Student: The target is the GST N-terminal domain of Protein IN2-1 homolog B, from Oryza sativa subsp. indica.

Target sequence: GTTRLYVAYHCPYAQRAWIARNYKGLQDKIKIVAIDLADRPAWYKEKVYPENKVPSLEHNNQVKGESLDLVKYIDTNFEGPA

Starting minibinder: MRERIRRLLRAILETLEAIYKAGKFSSEEQAKRFEAIKAQYEDGEPEDYERILKEFLEFFKPSFPKAHEALVELLKELLR

Backbone model:
Amino acid sequence: GTTRLYVAYHCPYAQRAWIARNYKGLQDKIKIVAIDLADRPAWYKEKVYPENKVPSLEHNNQVKGESLDLVKYIDTNFEGPA
Amino acid sequence: MRERIRRLLRAILETLEAIYKAGKFSSEEQAKRFEAIKAQYEDGEPEDYERILKEFLEFFKPSFPKAHEALVELLKELLR
């Protein structure tokens, strides 16, 4: 399935994971989905991430949160420069 | 290492470019500072990249201390 990183433009924690994805050269493998934190879509909480927070990473039909953990996850679970 | 700093600066700028194109910077001052740092990167040589990154970090510190802290922690993790 498609790997998706859910972000918000004004959230520095989401930006941190987004930068890590770009640093690893994973633009073609991890797609960016922007969530509007002022008007969060119901489908995000219902179908993606029950904690209703960003960032989250949908990978291998699982969803993970916590921005620094995601930086480490992206660094170790995808091929790319260290 | 200079190459890792270059990759990191480029990754940061790519993220900020997406925010810029979406019109989602929180102030006109923020957008203008991004444009200036991007121009320094585009016009600079590899020996300038560490200075450019340091200037970029100082940009966020006074007005956005949480963004500054998050970025510093990211740098520690990625440049380890």
């Amino acid at each position: 399935g498609t790997t998706r990183l859910y972000v918000a433009y004004h959230c520095p924690y989401a930006q941190r994971a987004w930068i890590a994805r770009n640093y690893k050269g994973l633009q073609d493998k991890i797609k960016i989905v922007a969530i509007d934190l002022a008007d969060r879509p119901a489908w995000y909480k219902e179908k993606v991430y029950p904690e209703n927070k960003v960032p989250s990473l949908e990978h291998n039909n699982q969803v993970k949160g916590e921005s620094l953990d995601l930086v480490k996850y992206i660094d170790t679970n995808f091929e790319g420069p260290a | 290492m200079r190459e890792r700093i270059r990759r990191l600066l480029r990754a940061i700028l790519e993220t900020l470019e997406a925010i810029y194109k979406a019109g989602k910077f929180s102030s006109e001052e923020q957008a203008k500072r991004f444009e200036a740092i991007k121009a320094q990167y585009e016009d600079g040589e590899p020996e300038d990249y560490e200075r450019i990154l340091k200037e970029f970090l100082e940009f966020f510190k006074p007005s956005f201390p949480k963004a500054h802290e998050a970025l510093v922690e990211l740098l520690k993790e990625l440049l380890r």

All structures and binding outcomes here are computed predictions, not measurements. What does F60E do to the starting design?

Tutor: The predicted effect is neutral. Binder position 60, in helix 3, has no lasting contact with the target as either phenylalanine or glutamate. The starting design remains the incumbent.

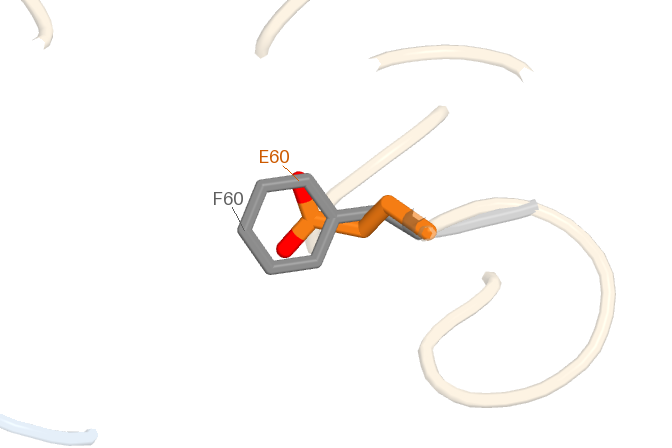
F60E, with no target residue near enough to draw; in close-ups the old side chain is gray, the new one orange and target residues blue. Throughout, dashed lines are the polar contacts of just the one model drawn; the text goes by what most predictions agree on, which may be fewer bonds.

Student: What about E14Q+A70R?

Tutor: That variant is expected to reduce affinity. In binder helix 1, Gln14 keeps the hydrogen bond to target Gln27 but no longer packs against it or Asn22. In helix 4, Arg70 still lies against target Pro12, Tyr13 and Arg16, but trades a backbone hydrogen bond to Arg16 for a bond to Tyr13. Placing one arginine beside another may be unfavorable, though either mutation could be responsible.

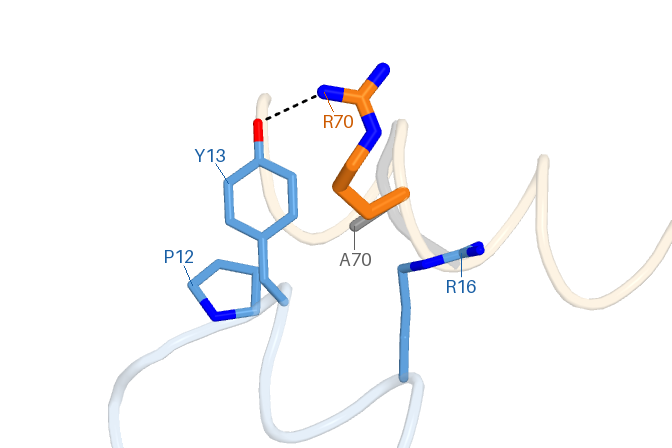
A70R with target Pro12, Tyr13 and Arg16.

Student: And A18P?

Tutor: It is predicted to destabilize the complex. Proline rests against target Trp18 as alanine does, but binder Ala70 loses contact with target Pro12. Proline lacks the amide hydrogen that a helix needs, so it may distort helix 1 and disturb the fit farther away.

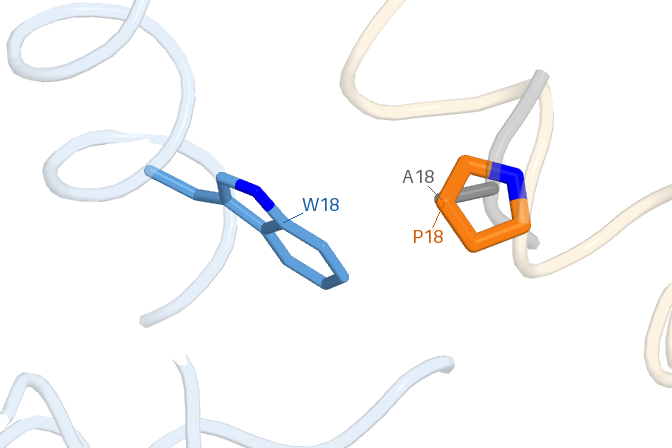
A18P beside target Trp18.

Student: How does A11L+F25Y fare?

Tutor: The predicted effect is strongly negative, and the binder has no reliable placement on the target. In the incumbent, Ala11 in helix 1 nestles against target Asn22 and Tyr23, with a backbone hydrogen bond to Asn22, while the binder's loop residue Phe25 only grazes target His10. Crowding at position 11 is plausible, but this pair cannot establish it.

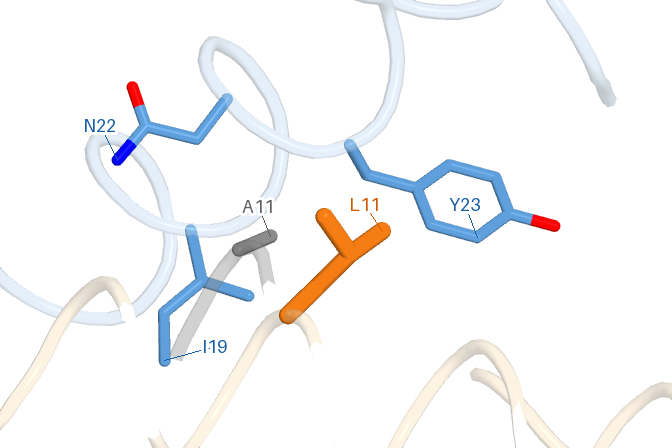
A11L with target Ile19, Asn22 and Tyr23.

Student: What happens with I12V+T15S?

Tutor: It is inferior by the score. Both mutations shorten side chains in helix 1. Val12 still touches target Ile19, but Ser15 gives up threonine's packing on target Trp18 and Ile19, and hydrogen-bonds to Gln15 instead of Asn22. New contacts appear, including a salt bridge from binder Glu14 to target Arg21, while binder Ala70 loses target Pro12 and its bond to Arg16. The lost nonpolar packing may outweigh the gains.

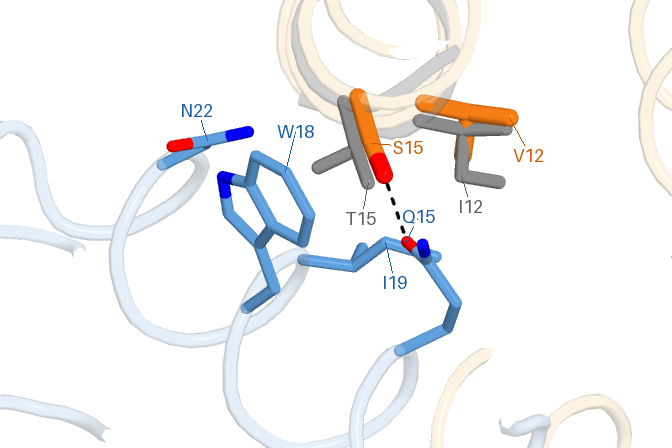
T15S and I12V with target Gln15, Trp18, Ile19 and Asn22.

Student: What does A11L do alone?

Tutor: It is expected to hurt severely, again leaving no trustworthy binding arrangement. So this mutation is sufficient without F25Y. Helix 1 apparently comes so close to target Asn22 and Tyr23 that alanine's methyl group fits and leucine does not.

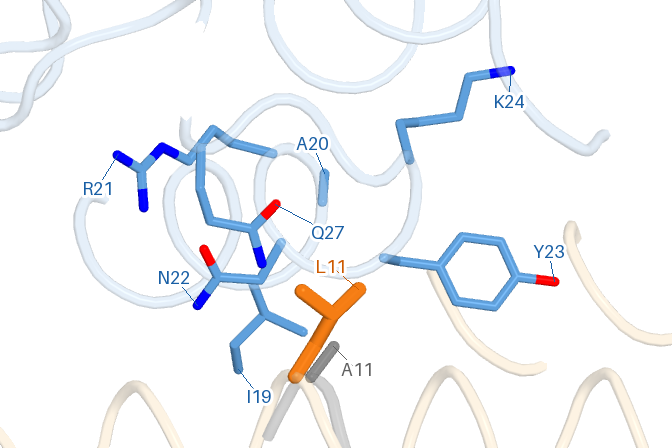
A11L laid onto the earlier design's pose, with target Ile19, Asn22, Tyr23 and their neighbors.

Student: Next is R4N+I19V.

Tutor: The predicted effect is negative. Binder position 4, early in helix 1, only brushes the target with either residue. Farther along, binder Ile19 spans target Tyr9 and Gln15, whereas the shorter valine reaches just Tyr9. Binder Ala70 also loses target Pro12. Reduced reach at 19 is a reasonable suspect, though it is not isolated.

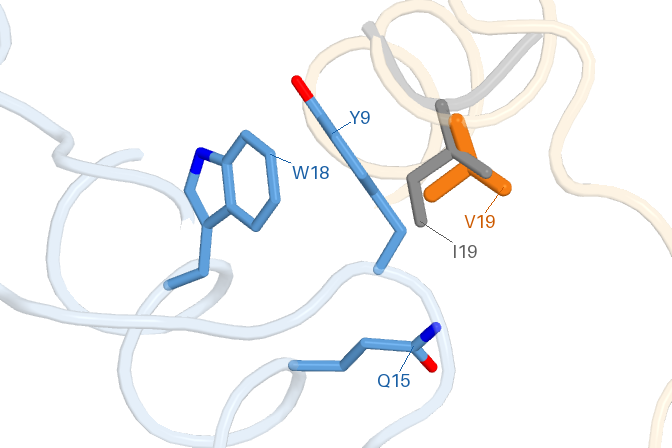
I19V with target Tyr9, Gln15 and Trp18.

Student: And R7L+A22L?

Tutor: Predicted affinity is about unchanged, so the incumbent stays. In helix 1, Leu7 retains arginine's packing against target Tyr23 and Pro81 without its hydrogen bonds, and Leu22 touches target Tyr9 as alanine does. Binder Arg4 gains a bond to the backbone of target Ala82. The bonds from position 7 seem dispensable here, unless the other changes compensate.

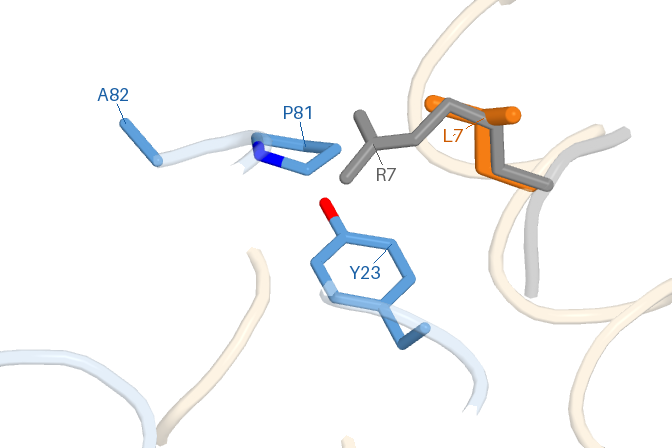
R7L with target Tyr23, Pro81 and Ala82.

Student: What about K24Q+K66G?

Tutor: This variant is expected to enhance affinity and becomes the incumbent. Both sites are in binder loops. Gln24 keeps lysine's packing on target Tyr9 and its backbone hydrogen bond to His10, and its amide adds another bond to His10. Position 66 skims target Pro12 before and after, but nearby binder Phe64 now settles against target His10 and Gln15. The extra bond could contribute, as could a loop made more pliable by glycine.

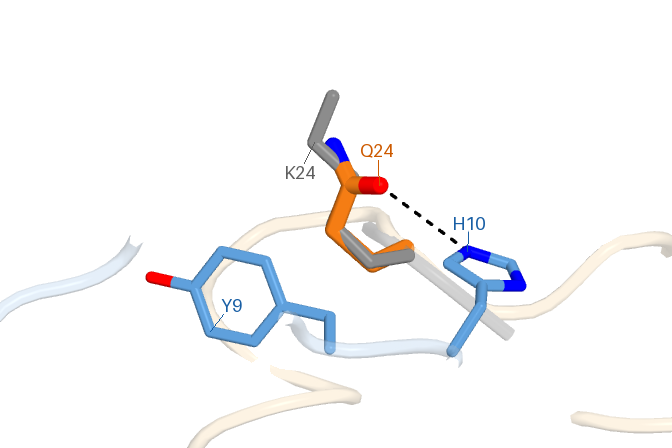
K24Q with target Tyr9 and His10.

Student: With those carried forward, how does R4A+F64M do?

Tutor: It is predicted to destabilize the complex. Position 4 remains marginal, but Met64 loses target His10 and scarcely reaches Gln15. Binder Ala70 also loses its packing on target Tyr13 and its bond to Arg16. A flat aromatic ring probably fills this spot better than a flexible chain, although R4A may share the cost.

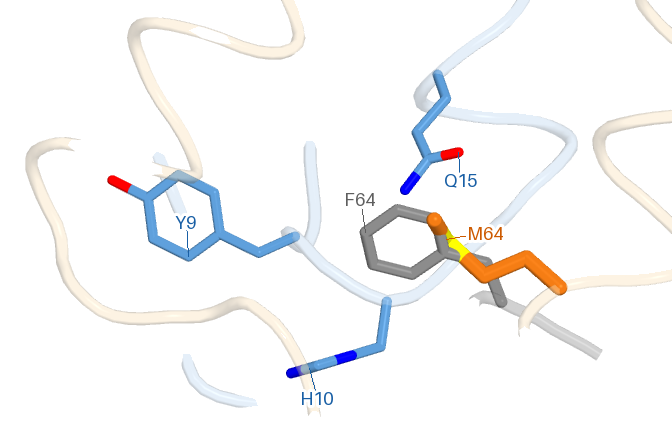
F64M with target Tyr9, His10 and Gln15.

Student: And E69K?

Tutor: It is inferior to the incumbent by the score. Neither residue at this helix 4 position holds a contact with the target. Yet neighboring Ala70 loses target Tyr13 and its bond to Arg16, and binder Arg7 loses a bond to the backbone of target Ala82. The charge reversal may act indirectly, but the contacts do not show how.

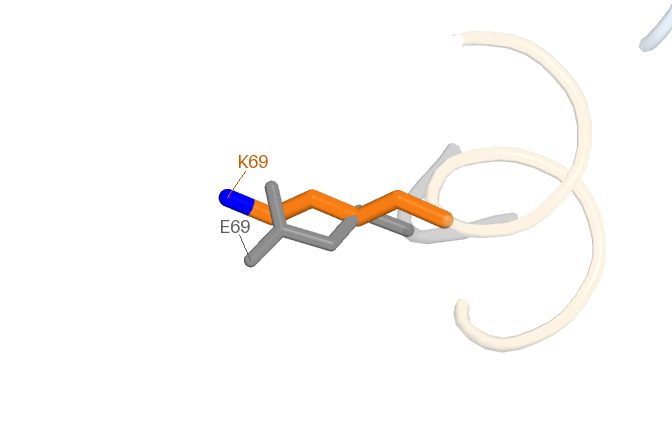
E69K, with no target residue close enough to draw.

Student: What comes of Q24D+F60V?

Tutor: It is expected to hurt. Asp24 touches target Tyr9 and His10 and still hydrogen-bonds to His10, but the backbone bond disappears. Val60 loses the light contact that Phe60 now has with target Gln15 and Ile19. Binder Ile19 gains target Trp18, but binder Phe64 comes away from His10 and Gln15, and Ala11 loses its bond to Asn22. Either shorter side chain might loosen the fit.

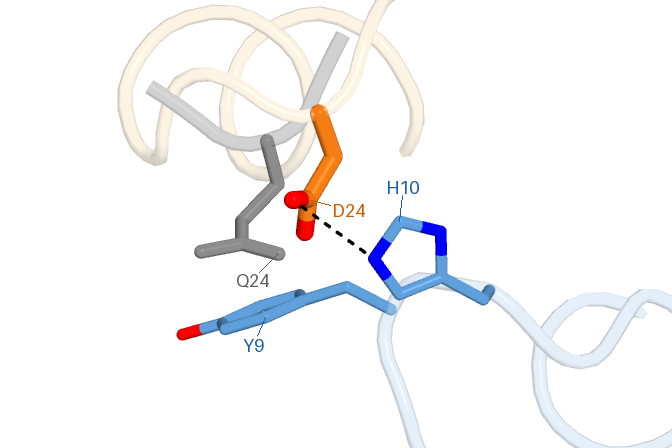
Q24D with target Tyr9 and His10.

Student: How about L71I?

Tutor: The predicted effect is positive, making this the new incumbent. Leu71 in helix 4 hardly reaches target Ile19, while isoleucine packs against it. Binder Ile19 also gains target Trp18 and Gln24 packs on His10, although Ala70 loses its packing on Arg16. Since the two side chains are isomers, the benefit probably comes from shape, with the branch nearer the backbone suiting this nonpolar patch.

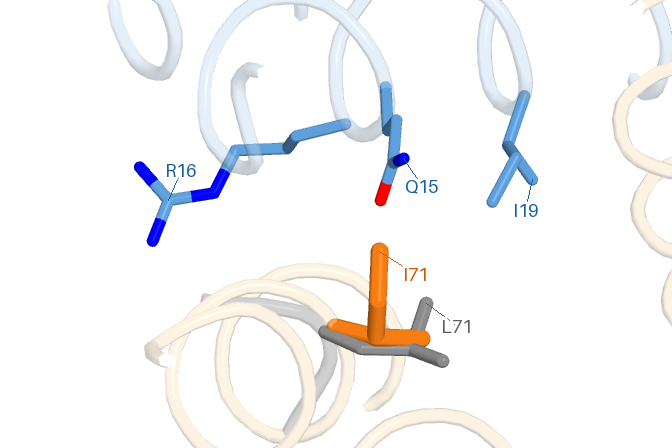
L71I with target Gln15, Arg16 and Ile19.

Student: What does F60E do in this incumbent?

Tutor: Here it is expected to reduce affinity. Glutamate loses phenylalanine's slight contact with target Gln15 and Ile19, and the binder shifts. Its Gln24 and Phe64 stop packing on target His10, and Arg7 loses its bond to Pro81, while Arg4 gains hydrogen bonds and Pro65 meets target Pro12. The same mutation is neutral in the starting design, so Phe60 may matter only once it helps support this closer fit.

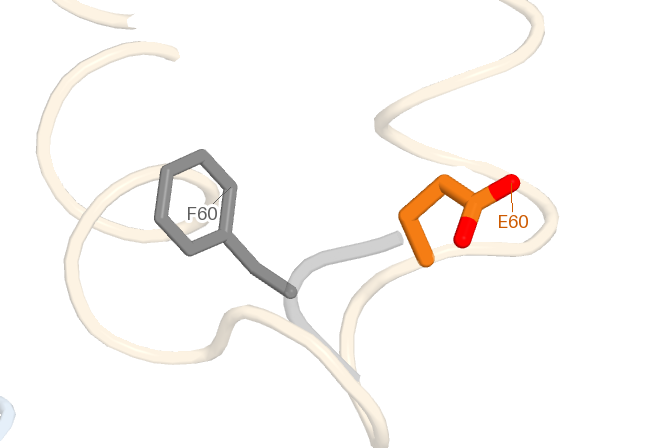
F60E, with the old binder laid onto the new pose and no target residue near enough to draw.

Student: And P65E?

Tutor: It is predicted to destabilize the complex greatly. Either residue in this binder loop only grazes target Pro12. Elsewhere, binder Gln24, Ala70 and Ile71 lose their packing on target His10, Pro12 and Ile19 respectively, while Ala11 gains Ile19. Proline's rigidity may hold the loop in a shape that positions helix 4.

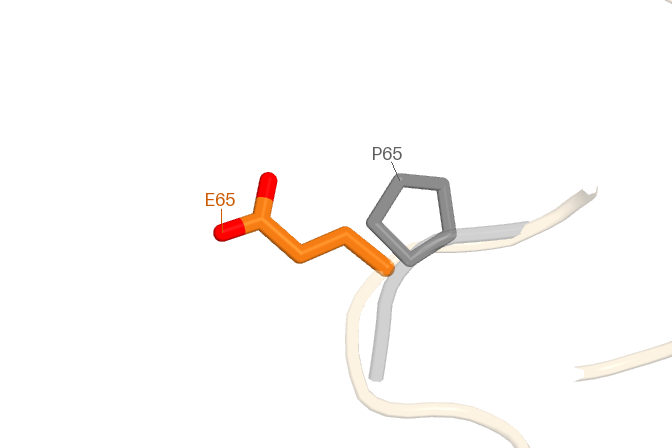
P65E, with no target residue within drawing distance.

Student: What about T15V+A18D?

Tutor: It is level with the incumbent by the score and is not kept. Val15 preserves the packing on target Trp18 and Ile19 without threonine's bond to Asn22, and Asp18 still touches Trp18. Binder Glu14 and Ile19 lose some packing. Taken with the serine variant, this suggests that branched shape matters more at 15 than the hydroxyl does, though both variants carry a second mutation.

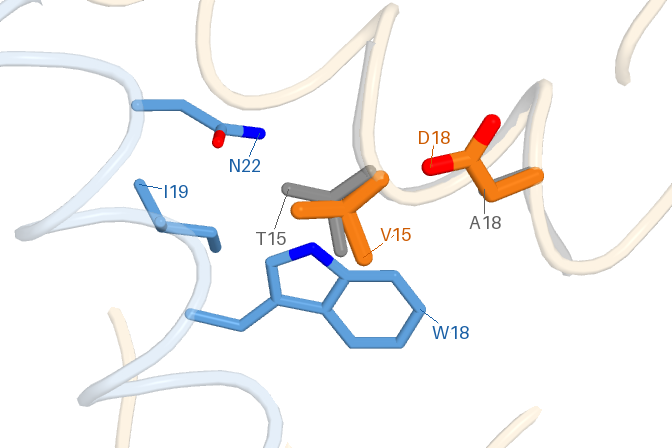
T15V and A18D with target Trp18, Ile19 and Asn22.

Student: And Q24Y?

Tutor: It is expected neither to help nor to hurt appreciably, so Gln24 stays. Tyrosine lies against target Tyr9 and His10 but lacks the backbone bond to His10. Binder Glu77 gains target Val71, while binder Ile71 loses target Ile19. The ring's broad surface may offset the losses.

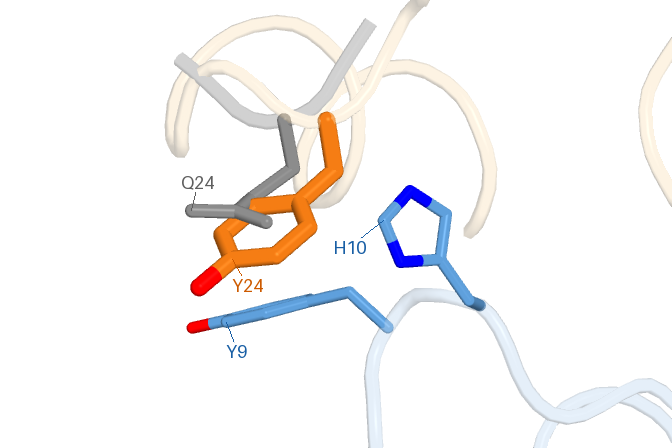
Q24Y with target Tyr9 and His10.

Student: Which design is best overall?

Tutor: The one carrying K24Q+K66G+L71I. It is far superior to the start by the score, and its interface is predicted with confidence.

Final sequence: MRERIRRLLRAILETLEAIYKAGQFSSEEQAKRFEAIKAQYEDGEPEDYERILKEFLEFFKPSFPGAHEAIVELLKELLR

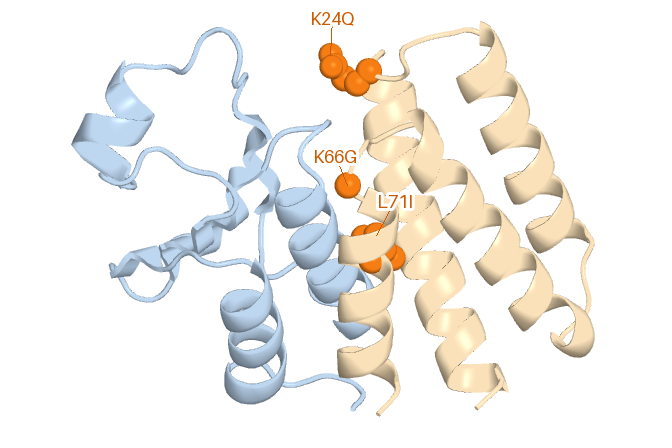
The final complex, with the target pale blue, the binder pale orange and side chains that differ from the start as orange spheres.

Student: What does this target want from a binder?

Tutor: The predictions favor close, largely nonpolar packing of binder helices 1 and 4 against the target helix running from Pro12 to Tyr23. Binder Ile12, Thr15, Ile71 and Leu74 gather around target Ile19, while Arg7, Leu8 and Leu78 cover Tyr23. They favor a small alanine at binder position 11, a branched threonine or valine at 15, and isoleucine at 71. With less certainty, because the evidence comes from paired mutations, they favor isoleucine at 19 and alanine at 70.

Around target Tyr9 and His10, they favor glutamine or tyrosine at binder position 24 and phenylalanine at 64, with Phe60 and Pro65 apparently providing support and Gly66 retained alongside Gln24. They argue against bulk at 11, proline at 18, lysine at 69, and glutamate at 65 or, in the refined design, at 60. Shortening side chains that already pack also tends to be disfavored, and even a residue that hardly touches the target can be important to the predicted fit.